Researcher: Let's start with how the design sits. The target is the protein-export chaperone SecB from Neokomagataea, possibly one domain of it, and the binder is a nanobody. Residues are numbered sequentially along each chain, not by an antibody scheme.

Target sequence: MNEHAYSDTLPGAQQKAPLSSLKNVLIIGSQYLQRLSIDIHNTPAVFQGLPPQLHLGLIVDVTARQVSDEQSGFEVSLVIRAQGMRTAPSETDPSPELVYDIAMSYAGLFGFNTSMERTQAEQALLVDAPHHLFPAARTVLLNTIREAGFPTLNLQPIDFEVLWKTRRA

Starting binder sequence: QVQLVESGGGLVQAGGSLRLSCGASGTGGTILYMGWYRQASGKQRELVASITLDGGTDYADSVKGRFTISRDNAKNTVYLQMNSLKPEDTAVYYCKAIIEPGMIFNSYWGQGTQVTVSS

The predicted pose of the binder on its target:
């Protein structure tokens, strides 16, 4: 979708990869939930006069750690903080009533079929891998909100490449 | 213990065909990836063809259209059909598997099989 910004337009960087003809570099293993917590504030009164939609604040991070000494097995964690608020923050109400606070980490095992240049390995683990994790993580998050008694909502796709580049800057 | 055993190498004239097999035993887990690599004398080992658990395949440019990788999941075996062989294909061919037994993500190599293509 937005990948063309970083494709073959890298100017003269060099060594743009003699590996351009091979694919399936990132090997995808099992996925699993690492952490899930929810705190619901002011129960049961919070359910009285509940608006049809809550304002959702979402903070997403991706971390990776090596879990295998040989052949570079990695655990990649998609870390999500999701806060439901009764209203959106504004000038007159910069800290609206917090309704629920969810902290979640959803992880998977990943590896490479060949040696990787460091920047390519980081992109695979911090951009490509979380793309594979997000569908299941989203399902867990939305189901948790629903089971807690609140309206569900649609989450927009996350651009993990933007997230990765923002963290590097 | 995981063991990978390659077979099917040998001597063949240019233009001929060979079929390599790699059987995996003792895996104790899911085979996520199997691939064929080759190493010609004095050169670095290079990926030739690979297949993932979901059936995705990949090929080096030098073998596209001539080589086909396939897998028999019931036998834990991967095959490399090599057609239209050239002297440049002469190498020791190695099988690699990436396996996830008990959430331990490891890779394994076979000992290799020689393929020699004569003019």

Modeller: All three CDRs face a patch built mostly from the target's strands. In CDR1, the binder's L32 rests against target I27 and G29, while Y33 contacts I27 and N113 and hydrogen-bonds to N113. In CDR2, T52 touches target N24, and D58 sits by L22 and K23, bonding to the K23 backbone. CDR3 contributes most. I98 meets I27 and N113, E100 hydrogen-bonds to S30, M103 lies against S30, Y32 and L109, and F105 covers I27, L109, F110 and G111. S107 bonds to Q71. From the framework, L47 contacts L22, and Y37, like K96 in CDR3, bonds to the N113 backbone.

Researcher: How firm is all this?

Modeller: Every structure and every binding effect we discuss is computed; none has been measured in a laboratory.

Researcher: First trial: T to I at position 57 in CDR2, with M to F at position 103 in CDR3. Tell me plainly whether the pair helps or harms the binder's binding.

Modeller: It helps, by prediction, and plainly so; both substitutions enter the baseline. F103 keeps M103's contacts with target S30, Y32 and L109, now through an aromatic ring, which probably suits that partly greasy surface. I57, like T57, only grazes N24, while D58 gains a hydrogen bond to N24. The trial can't divide the credit.

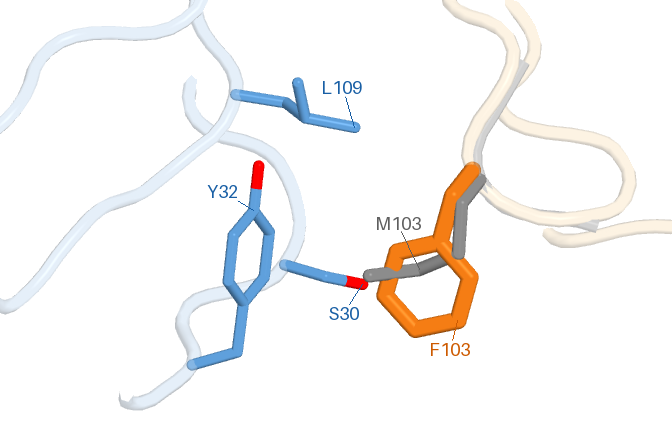
M to F at position 103, with the old side chain in gray, the new one in orange and target residues S30, Y32 and L109 in blue. Dashes in these pictures mark polar contacts in a single prediction; the discussion ignores those that don't recur across predictions.

Researcher: Next, D to N at position 58 and I to L at position 98. If we make both, do we lose affinity?

Modeller: Yes, predicted affinity falls a long way, so the baseline stands. There, D58 contacts target L22, K23 and N24 and hydrogen-bonds to the latter two, and I98 covers I27 and N113. The model gives no trustworthy placement for the variant, so its new contacts are unknown. Asparagine lacks aspartate's negative charge, which may matter beside K23, but I98L could share the blame.

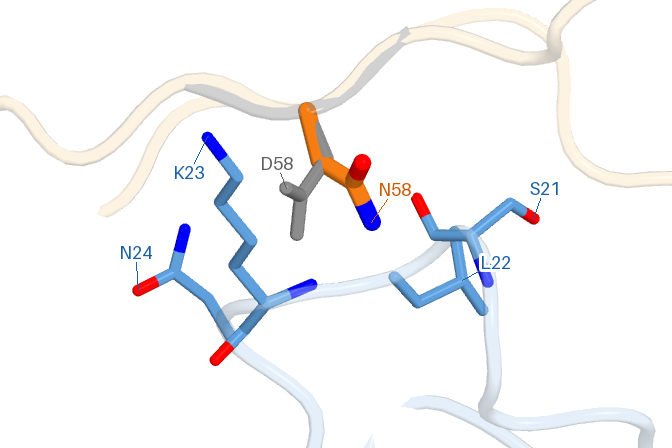
D to N at position 58, laid onto the earlier design's pose, near target residues S21, L22, K23 and N24.

Researcher: Quick sanity check on L to I at position 32 plus F to Y at position 103: gain, loss, or wash?

Modeller: A loss, according to the predictions, and the baseline is unchanged. L32 sits on target I27 and G29, and F103 on S30, Y32 and L109. How the replacements sit can't be read reliably. Tyrosine adds a polar hydroxyl to a ring in a largely nonpolar contact, a possible cost, though L32I changes side-chain shape at the same time.

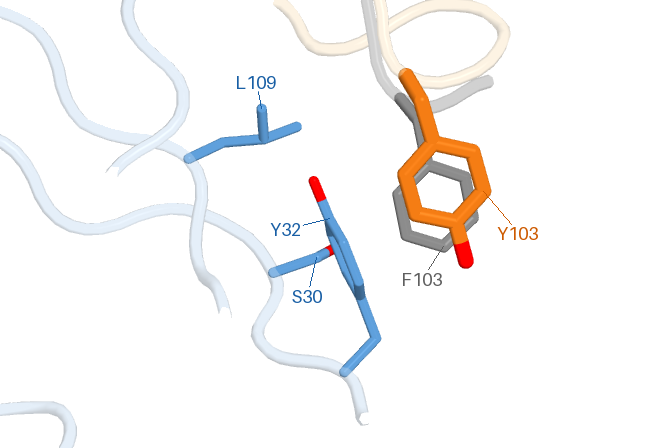
F to Y at position 103, near target residues S30, Y32 and L109.

Researcher: Position 32 alone, then: L to F. How would you describe the impact on binding?

Modeller: Negative, most likely, and clearly so in the model; L32 stays in the baseline. This time the predicted loss belongs to one substitution. L32 contacts target I27 and G29, and the variant's own contacts remain unresolved. Phenylalanine is also hydrophobic but bulkier, so size is a plausible reason.

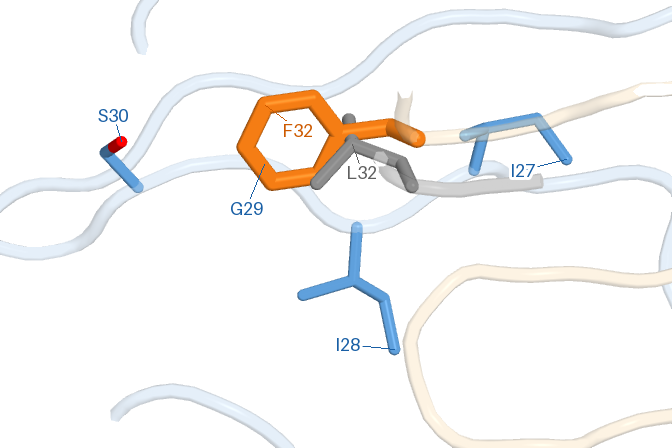
L to F at position 32, near target residues I27, I28, G29 and S30.

Researcher: Now Y to D at position 33 and I to F at position 98. Does the pair help or harm?

Modeller: It harms predicted binding, and neither substitution is kept. In the baseline, Y33 and I98 both lie against target I27 and N113. Aspartate swaps an aromatic ring for a small negative charge, a poor match for I27, which may explain part of the drop. I98F adds bulk next door, and without a dependable pose the two effects can't be separated.

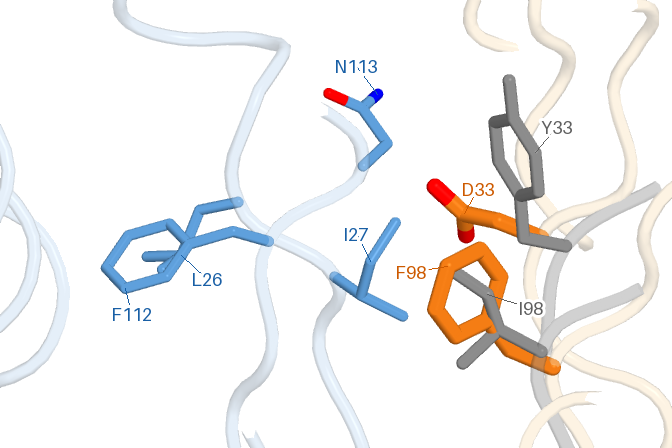
Y to D at position 33 and I to F at position 98, near target residues L26, I27, F112 and N113.

Researcher: Back to CDR2, with T to Y at position 52 and D to T at position 58. Would we lose affinity?

Modeller: No, predicted affinity is about the same, and the baseline stays put. Y52 keeps contact with target N24, reaches I27, and forms hydrogen bonds to the N24 backbone and to N113. T58, though, retains only N24, giving up D58's contacts with L22 and K23 and its hydrogen bonds. The gains on one side may offset the losses on the other.

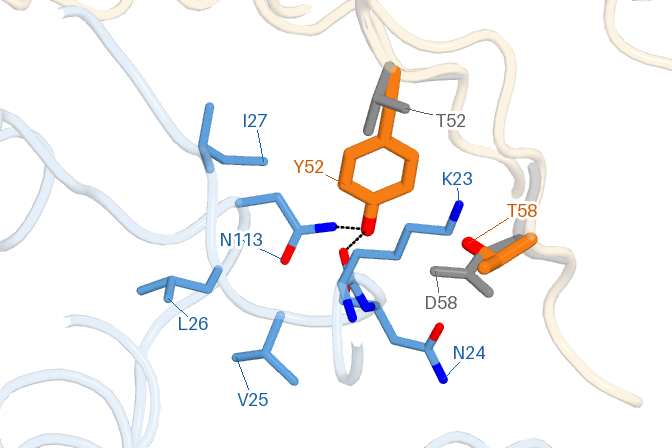
T to Y at position 52 and D to T at position 58, with the old binder laid onto the new pose, near target residues K23, N24, V25, L26, I27 and N113.

Researcher: Y to P at position 33, together with F to L at position 103: gain, loss, or wash?

Modeller: Loss, and a large one in the predictions; the baseline holds. Both substitutions remove an aromatic ring, Y33's from target I27 and N113 and F103's from S30, Y32 and L109. Losing those two rings is a likely reason, but the model can't place the new residues confidently or show which matters more.

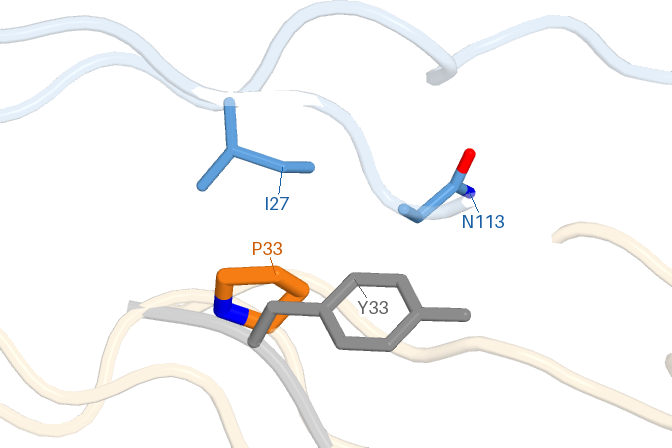
Y to P at position 33, laid onto the earlier design's pose, near target residues I27 and N113.

Researcher: What about Y to S at position 33 with E to Q at position 100? How would you describe the impact?

Modeller: Strongly negative, most likely, so the baseline keeps Y33 and E100. E100 contacts target G29, S30 and L109 and hydrogen-bonds to S30, both to its backbone and beyond it. Glutamine is similar in size but uncharged; serine is far smaller than tyrosine and has no ring. Either change could weaken the modelled interface, and no reliable new contacts settle the matter.

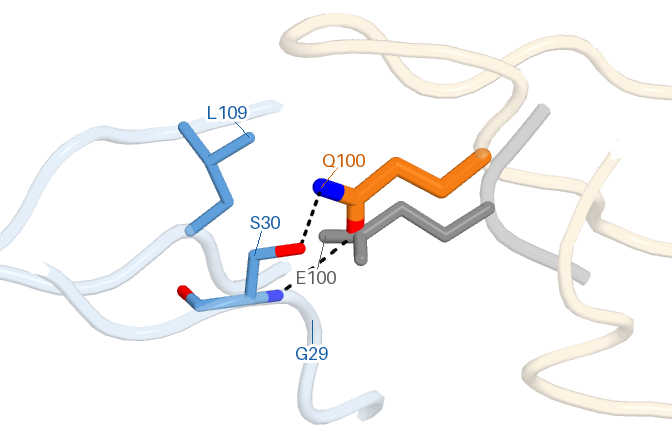
E to Q at position 100, near target residues G29, S30 and L109.

Researcher: A single substitution next: F to S at position 105. Does it help or harm the binder's binding?

Modeller: It harms it badly, by prediction, and F105 remains. Nothing else changes here, so the loss can be assigned to this position. F105 covers target I27, G73, L109, F110 and G111, and its backbone bonds to S72. Serine is small and polar, so it probably can't replace that broad hydrophobic contact, although its actual placement is uncertain.

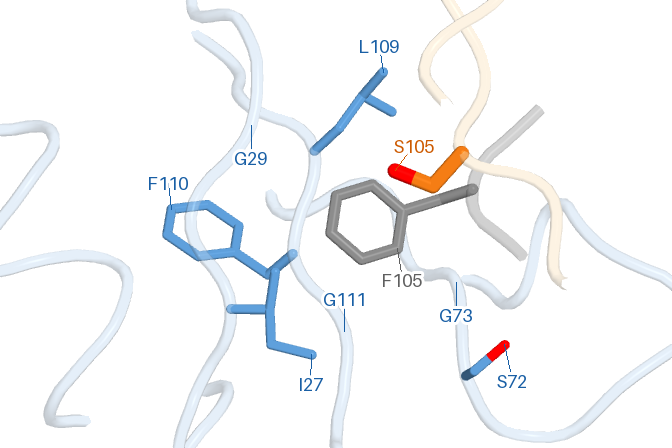
F to S at position 105, near target residues I27, G29, S72, G73, L109, F110 and G111.

Researcher: Then S to L at position 50 and S to T at position 107. If we make these two, do we lose affinity?

Modeller: No, the model predicts a plain gain, and both join the baseline. S50 had no steady target contact; L50 lies against V25, a sensible hydrophobic match. S107 only brushed S72, while T107 hydrogen-bonds to Q71. The binder also shifts: F105 picks up G29, but Y37 loses its bond to the N113 backbone, T52 leaves N24, and D58 drops its bond to N24. The gain belongs to the pair, not to either one.

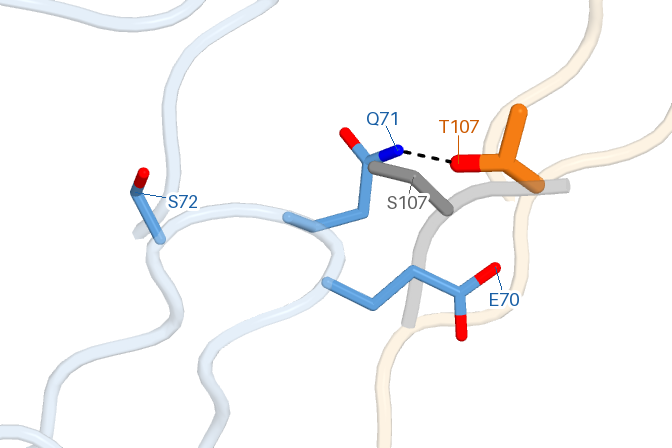
S to T at position 107, near target residues E70, Q71 and S72.

Researcher: Quick check on P to A at position 101, in CDR3, on its own: gain, loss, or wash?

Modeller: Gain, and a large one as predicted; A101 enters the baseline. The contacts don't explain it. Neither proline nor alanine steadily touches the target, and E100 even loses its contact with G29. Alanine leaves the backbone freer than proline does, so an effect on the loop itself is possible, but that is a guess.

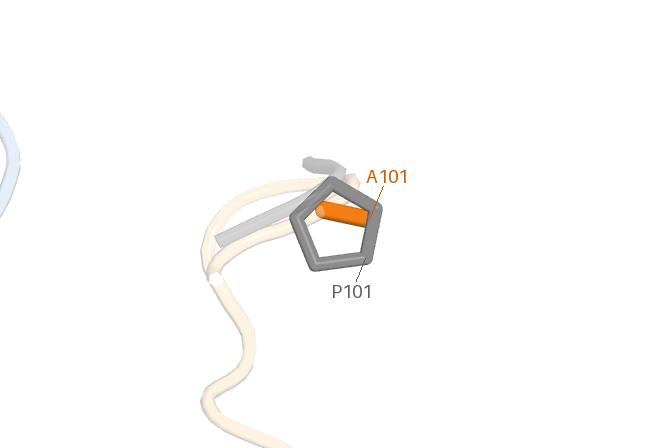
P to A at position 101, with no target residue close enough to be drawn.

Researcher: T to L at position 52 and F to D at position 103. How would you describe their impact on binding?

Modeller: Markedly negative, most likely, and the baseline is untouched. L52 still contacts target V25, as T52 does. D103 loses S30 and Y32 and has only a marginal touch on L109. Trading an aromatic ring for a small charged group is the likelier culprit, although the whole pose moves and E100 gains contact with L109.

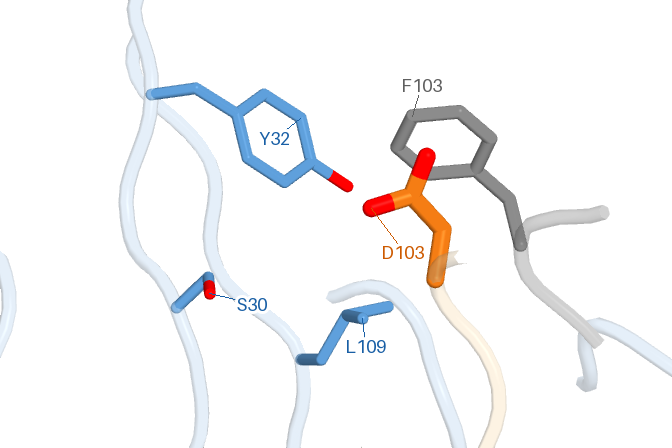
F to D at position 103, near target residues S30, Y32 and L109.

Researcher: Y to N at position 33, plus F to Y at position 105. Helps or harms?

Modeller: Harms, with a large predicted loss, so both aromatics stay in the baseline. Y33 now contacts target V25, I27 and N113, while F105 covers G29, S72, L109, F110 and G111. Asparagine gives up the ring at 33, and tyrosine adds a polar group at 105. Either might contribute; the variant's pose is too uncertain to say which.

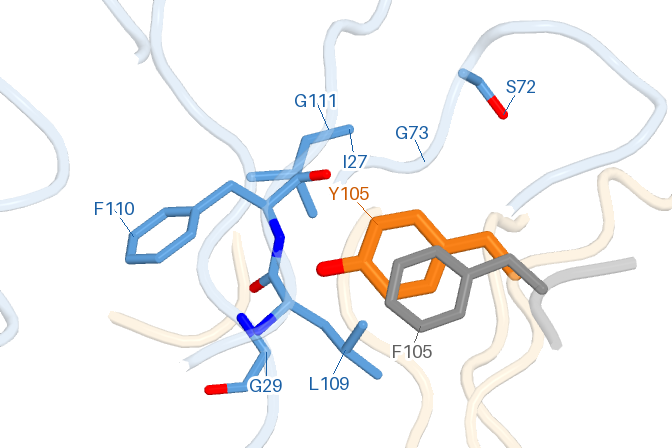
F to Y at position 105, near target residues I27, G29, S72, G73, L109, F110 and G111.

Researcher: If we make L to K at position 32 and F to A at position 103, does affinity fall?

Modeller: Yes, predicted affinity falls, and the baseline carries on. K32 keeps target I27, loses G29 and gains a hydrogen bond to the I28 backbone. A103 is left with a faint touch on L109, and E100 regains G29. Alanine is probably too small to fill F103's place, but the lysine may also cost something.

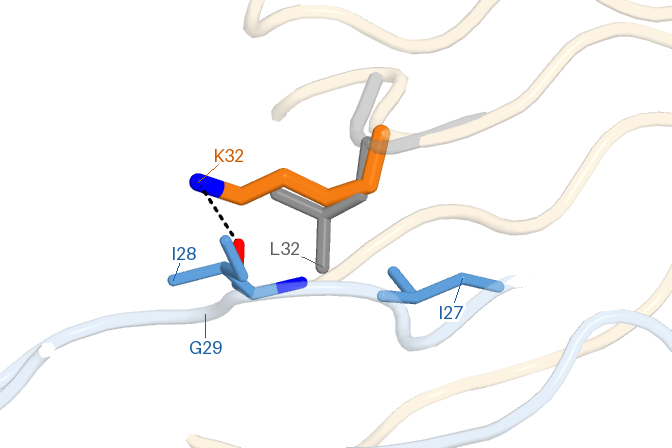
L to K at position 32, near target residues I27, I28 and G29.

Researcher: And F to M at position 103 with F to I at position 105: gain, loss, or wash?

Modeller: Loss, as modelled; neither is adopted. M103 keeps target Y32 and L109 but not S30. I105 keeps L109 and F110 but loses G29, S72 and G111. The pose shifts, and I98 gains N113. Both replacements are hydrophobic, so the missing aromatic rings and their reach may be what counts.

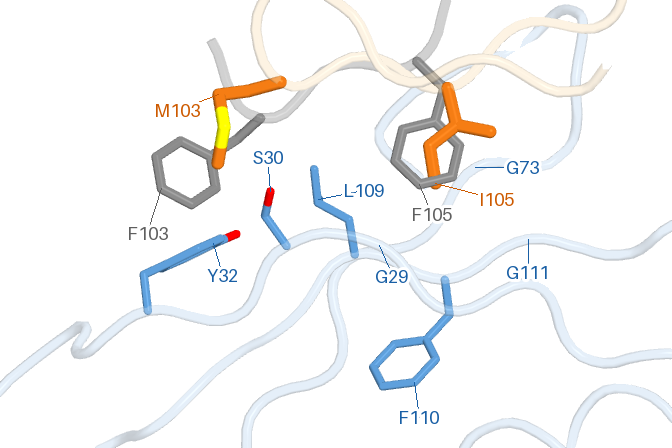
F to M at position 103 and F to I at position 105, near target residues G29, S30, Y32, G73, L109, F110 and G111.

Researcher: So which design is best overall?

Modeller: The baseline set by P101A, which is predicted to bind far better than the start. It carries S50L, T57I, P101A, M103F and S107T, and its modelled interface earns moderate confidence.

Final binder sequence: QVQLVESGGGLVQAGGSLRLSCGASGTGGTILYMGWYRQASGKQRELVALITLDGGIDYADSVKGRFTISRDNAKNTVYLQMNSLKPEDTAVYYCKAIIEAGFIFNTYWGQGTQVTVSS

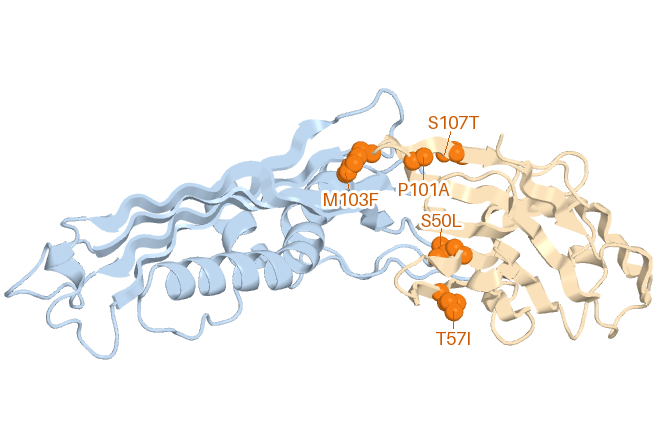
The whole final complex, target in pale blue and binder in pale orange, with the side chains that differ from the start shown as orange spheres.

Researcher: What does this target want from a binder?

Modeller: The predictions favor a hydrophobic, largely aromatic CDR3. Keep phenylalanine at 105, over target G29, L109, F110 and G111; serine there is costly by itself, and tyrosine and isoleucine appear only in losing pairs. Phenylalanine also looks best at 103, against S30, Y32 and L109, though every test there came with a second substitution.

In CDR1, keep leucine at 32, by I27 and G29; phenylalanine alone is predicted to weaken binding. Keep tyrosine at 33, since the pairs replacing it with aspartate, proline, serine or asparagine all lose, though none isolates it.

In CDR2, leucine at 50 offers a hydrophobic contact with L22 and V25, with its benefit shared with S107T. Positions 52 and 58 seem more negotiable: Y52 with T58 roughly holds even, yet N58 with L98 does badly. Glutamate at 100, bonded to S30, is worth keeping, on paired evidence only.

Avoid small, polar or charged replacements where the aromatics meet the strands. And don't judge a loop by its contacts alone: alanine at 101 brings a large predicted gain without steadily touching the target.